Side-chain changes in a minibinder against an antibiotic biosynthesis monooxygenase

The target was an antibiotic biosynthesis monooxygenase from Sphingomonadales.

Target sequence: MLIVAGRIETARELVDELFTELRAGIEDSLREDGCRFYSFGMEDRDLGHILTLQIWRDEAALAAHLARPELGAIVGKWQDRFVVHTRLYDAANERMVGEWRDPAHERLIRESRP

Starting minibinder sequence: QNVKLKVDPTETDDGADIEATVRVEGLEPVIVRFHALLSDTDEEIERKVKRAQKEAAENHPGASEAVYGFKFAIAFQAMVAIREARARR

This is the structural model for those sequences.
Amino acid sequence: MLIVAGRIETARELVDELFTELRAGIEDSLREDGCRFYSFGMEDRDLGHILTLQIWRDEAALAAHLARPELGAIVGKWQDRFVVHTRLYDAANERMVGEWRDPAHERLIRESRP
Amino acid sequence: QNVKLKVDPTETDDGADIEATVRVEGLEPVIVRFHALLSDTDEEIERKVKRAQKEAAENHPGASEAVYGFKFAIAFQAMVAIREARARR
């Protein structure tokens, strides 16, 4: 199992456009063979920092993802306007950190759902 | 789709020859080629990819965006090839 984690950086003026484009690919990426988790989050809009966390079954799954034309179009468009600081980790023995069933917490989640 | 990538690593005595073919519909195929060493760091492989992509893009300006779009794919597959070559030694 492979974990991709890190930061994508661009200019403050560009970060919302980049974030929108990256998020538009999330659903299709989650449908890819071997994609276990795929996310982008706005870390700091003023600094132009976006976080990514991804989990892939194996190297073949990640290689296929990186070779997708749709991702290549974003990377090619942005290649001089962003910096990618991500690392790849080998991971094994996935376990729950814990399962929390607090009635108060469950009510909070239920009431905050749109 | 209109764009495809194929990466063909070939193991050598001191590393791997990397040949990446970028196909854009309606254009001639573009070859991004470089040699990766067993001693290369990931950063050295990335620099080799950037140099090879710049050369290929300059010779094929109509495919430049597609060539650069596969930066991470080419680098990752080269790093995998070198890691595998190291393991066989």

All structures and effects described here were computed, and none was confirmed by experiment.

1. With L5M in place, the binder was predicted to match the starting design. Leu5, in the binder's first strand, had only grazed target Ala67. The longer methionine rested against it, and binder Phe70 gained contact with target Pro69. These additions brought no evident benefit, and the starting sequence remained the working design.

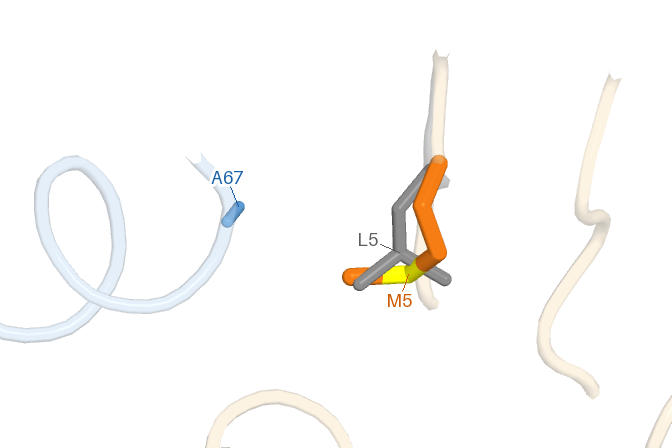
L5M beside target Ala67, with the old side chain in gray, the new one in orange and target residues in blue. Dashes in these pictures mark polar contacts in a single prediction; only those that persist from model to model count as bonds in the text.

2. If F72N were adopted, the target was expected to be held more weakly. Phe72, in the binder's second helix, had lain against target Val75 and Val84, whereas asparagine merely brushed target Leu66. A small polar amide was probably a poor substitute for an aromatic ring on this hydrophobic patch. Phe72 was kept.

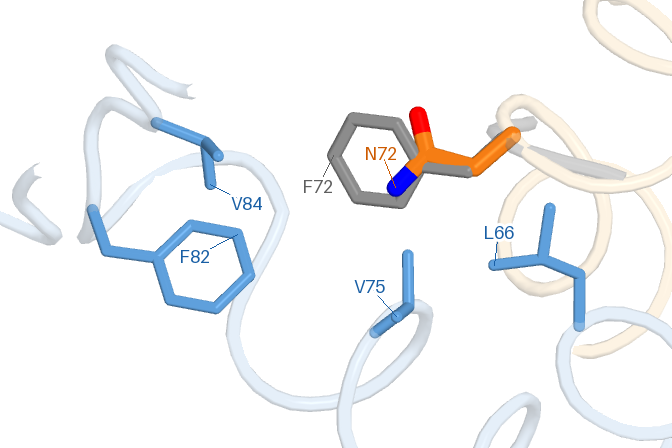
F72N with target Leu66, Val75, Phe82 and Val84.

3. A73I was expected to weaken the complex greatly. Ala73, in the second helix, had sat against target Leu66 and Ala67, and isoleucine reached Ala63 as well. However, binder Phe70, Gln77 and Val80 lost their respective contacts with target Ala67, Ala63 and Glu59. The branched side chain may have wedged the helices apart, and a new salt bridge between binder Glu43 and target Arg87 did not compensate. Alanine stayed.

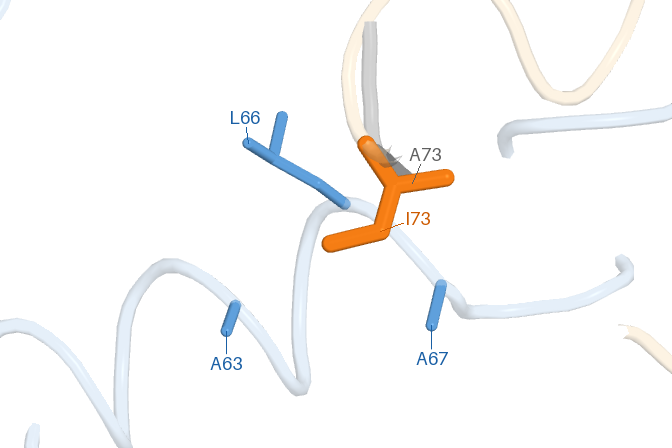
A73I with target Ala63, Leu66 and Ala67.

4. Carrying F76W, the binder was predicted to fall far short of the working design. Phe76, in the second helix, had nestled among target Glu59, Leu62, Ala63, Leu66 and Leu88. The tryptophan variant could not be placed reliably on the target, so its contacts were unknown. Its larger ring system plausibly exceeded the available space, and Phe76 was retained.

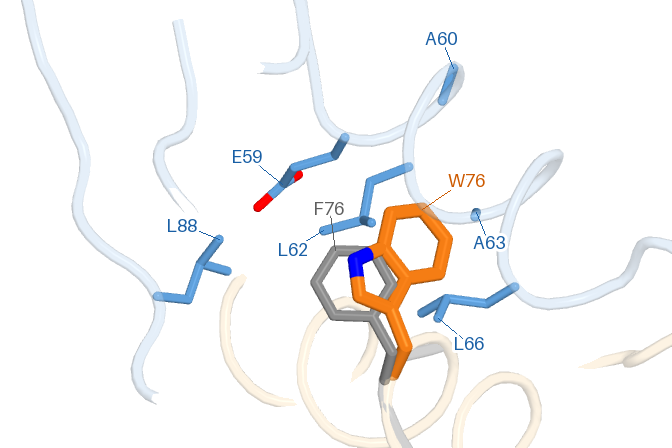
F76W, laid onto the earlier design's pose, with target Glu59, Ala60, Leu62, Ala63, Leu66 and Leu88.

5. With Q1S, the modelled hold on the target was tighter. Gln1, in the loop at the binder's N-terminus, had only skimmed target Pro69 and Glu70, while serine settled against Pro69. The shorter side chain may have let the chain end approach the proline ring more closely. Q1S entered the working design.

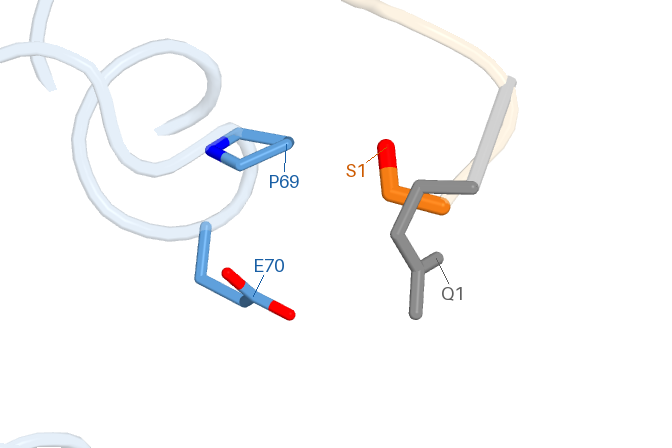
Q1S with target Pro69 and Glu70.

6. R83E was expected to weaken the complex. Arg83, late in the second helix, had formed a salt bridge with target Glu59, whereas glutamate found no lasting partner on the target. Binder Lys71 gained contact with target Val75, but this apparently did not make up for the lost charge pair. Arg83 was kept.

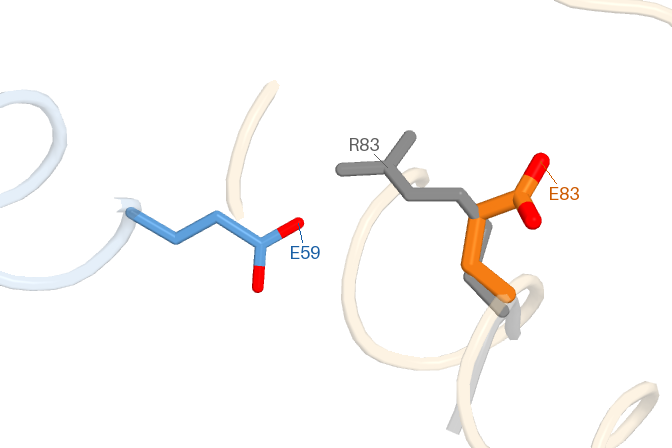
R83E with target Glu59.

7. With E84R in place, the binder was predicted to outbind the working design. Glu84, in the second helix, had held a negative charge close to the equally negative target Glu59. Arginine formed a salt bridge with that residue, probably turning repulsion into attraction. The change was carried forward alongside Q1S.

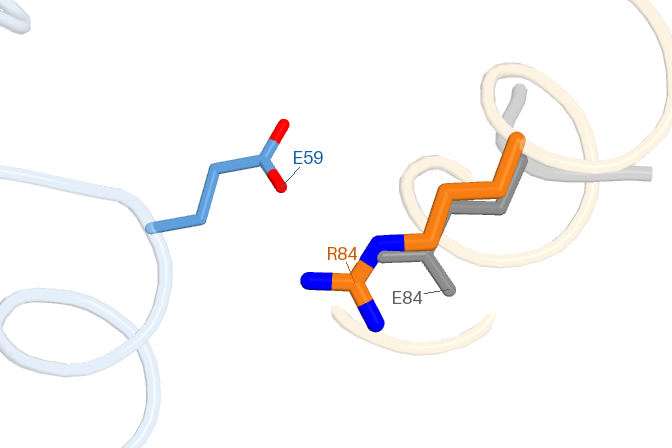
E84R with target Glu59.

8. Were V80R adopted, the target was expected to be held about equally tightly. Val80, in the second helix, had leaned on target Glu59, and arginine kept that contact while adding a salt bridge. Binder Arg84 lost its own bridge to Glu59, however, and binder Ala73 and Gln77 parted from target Ala67 and Ala63, respectively. The new arginine seemed to compete for an already paired carboxylate, and valine stayed.

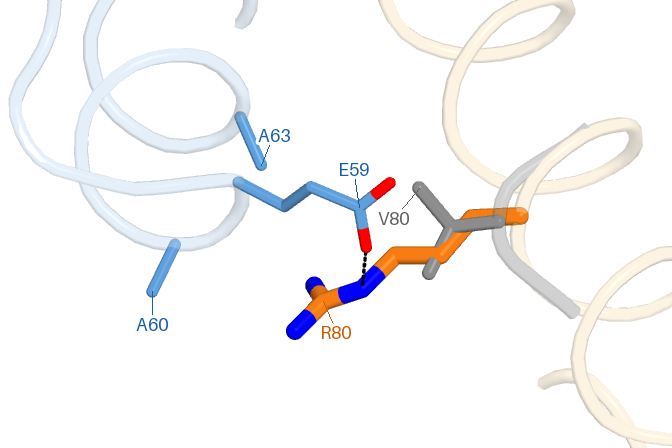
V80R with target Glu59, Ala60 and Ala63.

9. G69E was predicted to make the complex much weaker. Gly69, in the second helix, had been in faint contact with target Gly72, Val75 and Gly76. Glutamate pressed against target Gly72 and Ala73, while binder Glu65 lost contact with target Gly76. Glycines allow helices to approach closely, so a long, charged side chain probably crowded the junction. Gly69 was retained.

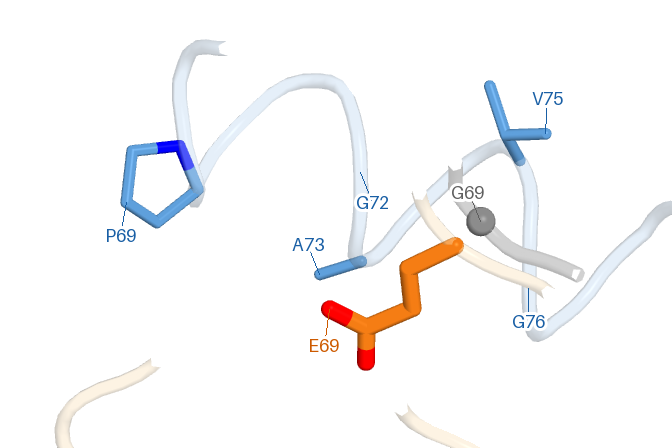
G69E with target Pro69, Gly72, Ala73, Val75 and Gly76.

10. The binder bearing Y68H was computed to be roughly level with the working design. Tyr68, in the second helix, had rested on target Gln79, and histidine did likewise while adding a hydrogen bond to it. That bond may have been worth little more than the bonds to water it would replace. The change was not taken up.

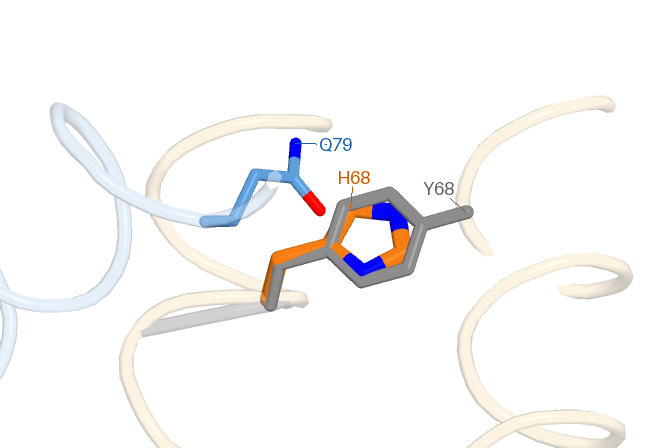
Y68H with target Gln79.

11. With R51A, the predicted grip on the target was about the same. Position 51 lay in the binder's first helix, and neither arginine nor alanine engaged the target consistently. Its distance from the interface probably explained why the charge was dispensable. The working design kept Arg51.

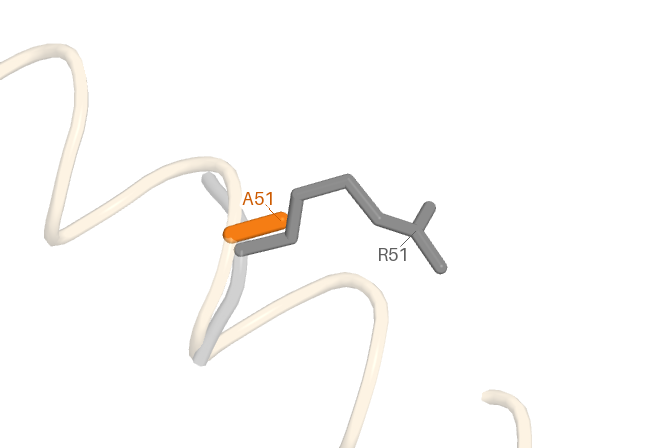
R51A, with no target residue near enough to be drawn.

12. R83Y was expected to loosen the complex. Tyrosine gave up the salt bridge between binder Arg83 and target Glu59 and made no persistent contact in its place. Since a neutral ring and the earlier glutamate both fared worse, the likeliest shared cause was loss of the positive partner for Glu59. Arg83 again stayed.

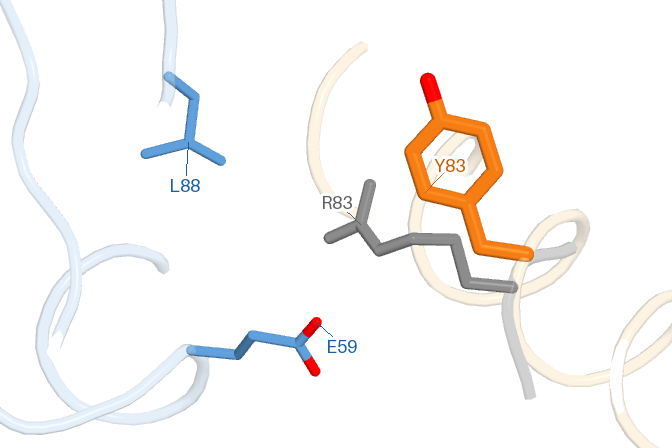
R83Y with target Glu59 and Leu88.

13. With E65Q in place, the binder was predicted to perform much like the working design. Glu65, early in the second helix, had touched target Gly76 and Lys77, and glutamine kept only the Gly76 contact. Neither the negative charge nor the contact with the lysine seemed to contribute much. The change was set aside.

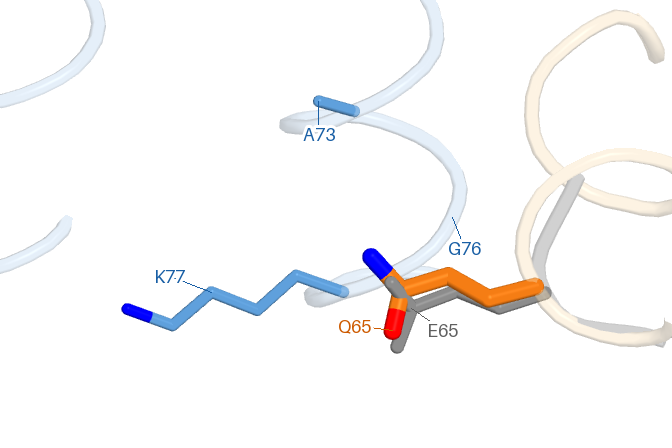
E65Q with target Ala73, Gly76 and Lys77.

14. If E43K were adopted, the target was expected to be bound about as firmly as before. Glu43, in the first helix, had no stable contact with the target, and lysine made none either. Indifference to charge reversal suggested that the bridge to target Arg87 seen with A73I was no part of the working design's interface. Glu43 remained.

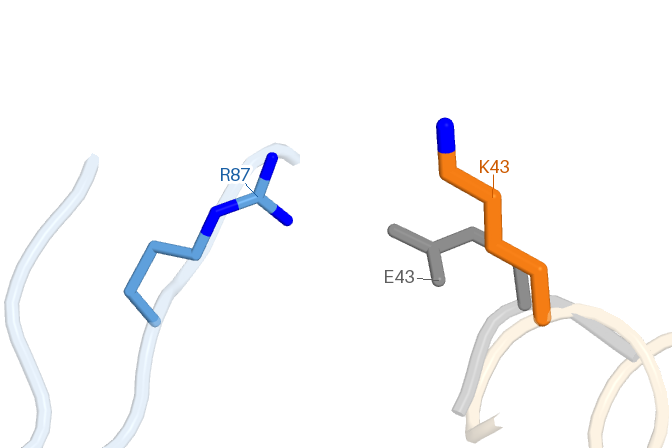
E43K with target Arg87.

15. E65I was expected to leave the strength of the complex essentially unchanged. Like glutamine, isoleucine at this second-helix position stayed against target Gly76 and let go of Lys77. Acidic, neutral polar and hydrophobic side chains thus all served similarly, perhaps because each could lie against the glycine. Glu65 was kept.

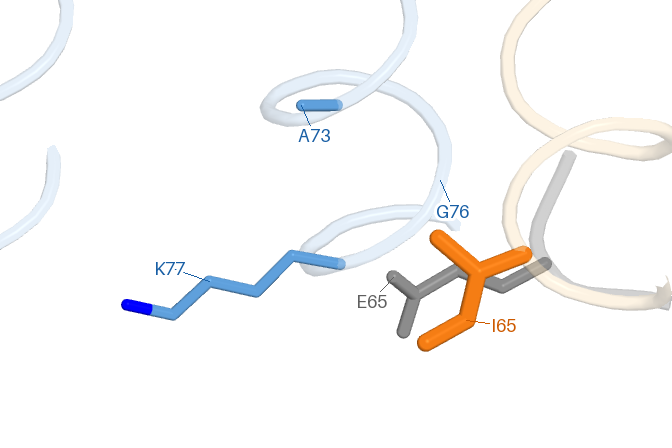
E65I with target Ala73, Gly76 and Lys77.

16. With E43Q, the binder was predicted to be on a par with the working design. Neither the original glutamate nor its neutral amide counterpart maintained contact with the target. As with lysine, the charge at this first-helix position appeared to matter little, and the change was not adopted.

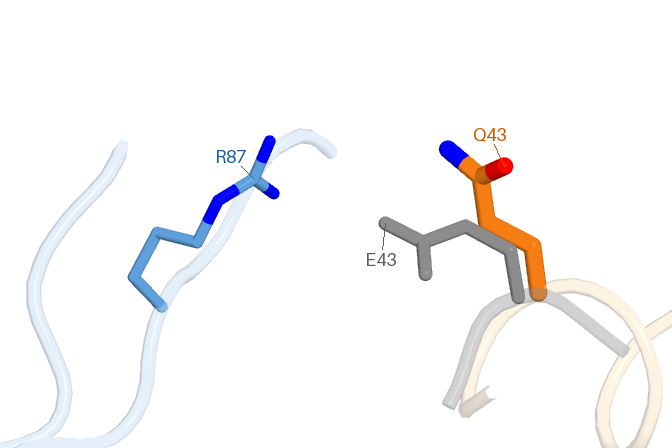
E43Q with target Arg87.

The best design overall carried Q1S+E84R. It was predicted to bind far better than the starting design, and its interface was modelled with confidence.

Final sequence: SNVKLKVDPTETDDGADIEATVRVEGLEPVIVRFHALLSDTDEEIERKVKRAQKEAAENHPGASEAVYGFKFAIAFQAMVAIRRARARR

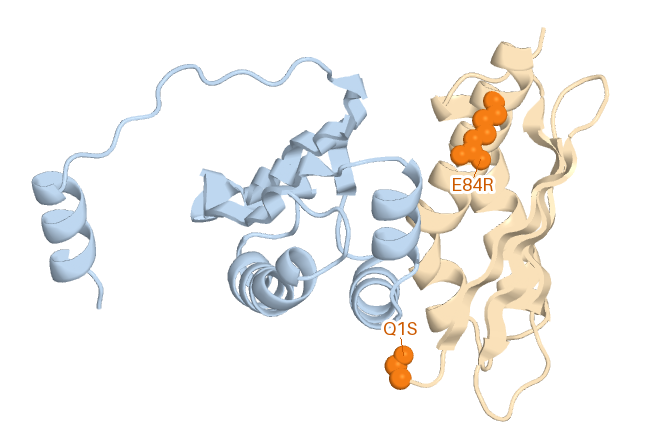
The whole final complex, with the target in pale blue, the binder in pale orange and the side chains changed by Q1S+E84R as orange spheres.

The predictions favored a binder whose second helix fitted closely against the target's largely hydrophobic site. Phenylalanines carried the centre of the interface, with binder Phe72 covering target Val75 and Val84, and binder Phe76 lodged among target Glu59, Leu62, Ala63, Leu66 and Leu88. Small residues were preferred where the helices met, namely binder Gly69 near target Gly72 and Gly76, and binder Ala73 against target Leu66 and Ala67. Target Glu59 was best served by arginines at binder positions 83 and 84, and target Pro69 by a short serine at the binder's N-terminus.

The predictions disfavored added bulk at binder positions 69, 73 and 76, a small polar residue at 72, loss of the arginine at 83, and an acidic side chain near target Glu59. The changes tried at binder positions 5, 43, 51, 65, 68 and 80 made little difference, even where they added a hydrogen bond or salt bridge. In these models, a new contact was therefore a poor guide on its own, and had to be weighed against the fit and charge pairing it might disturb.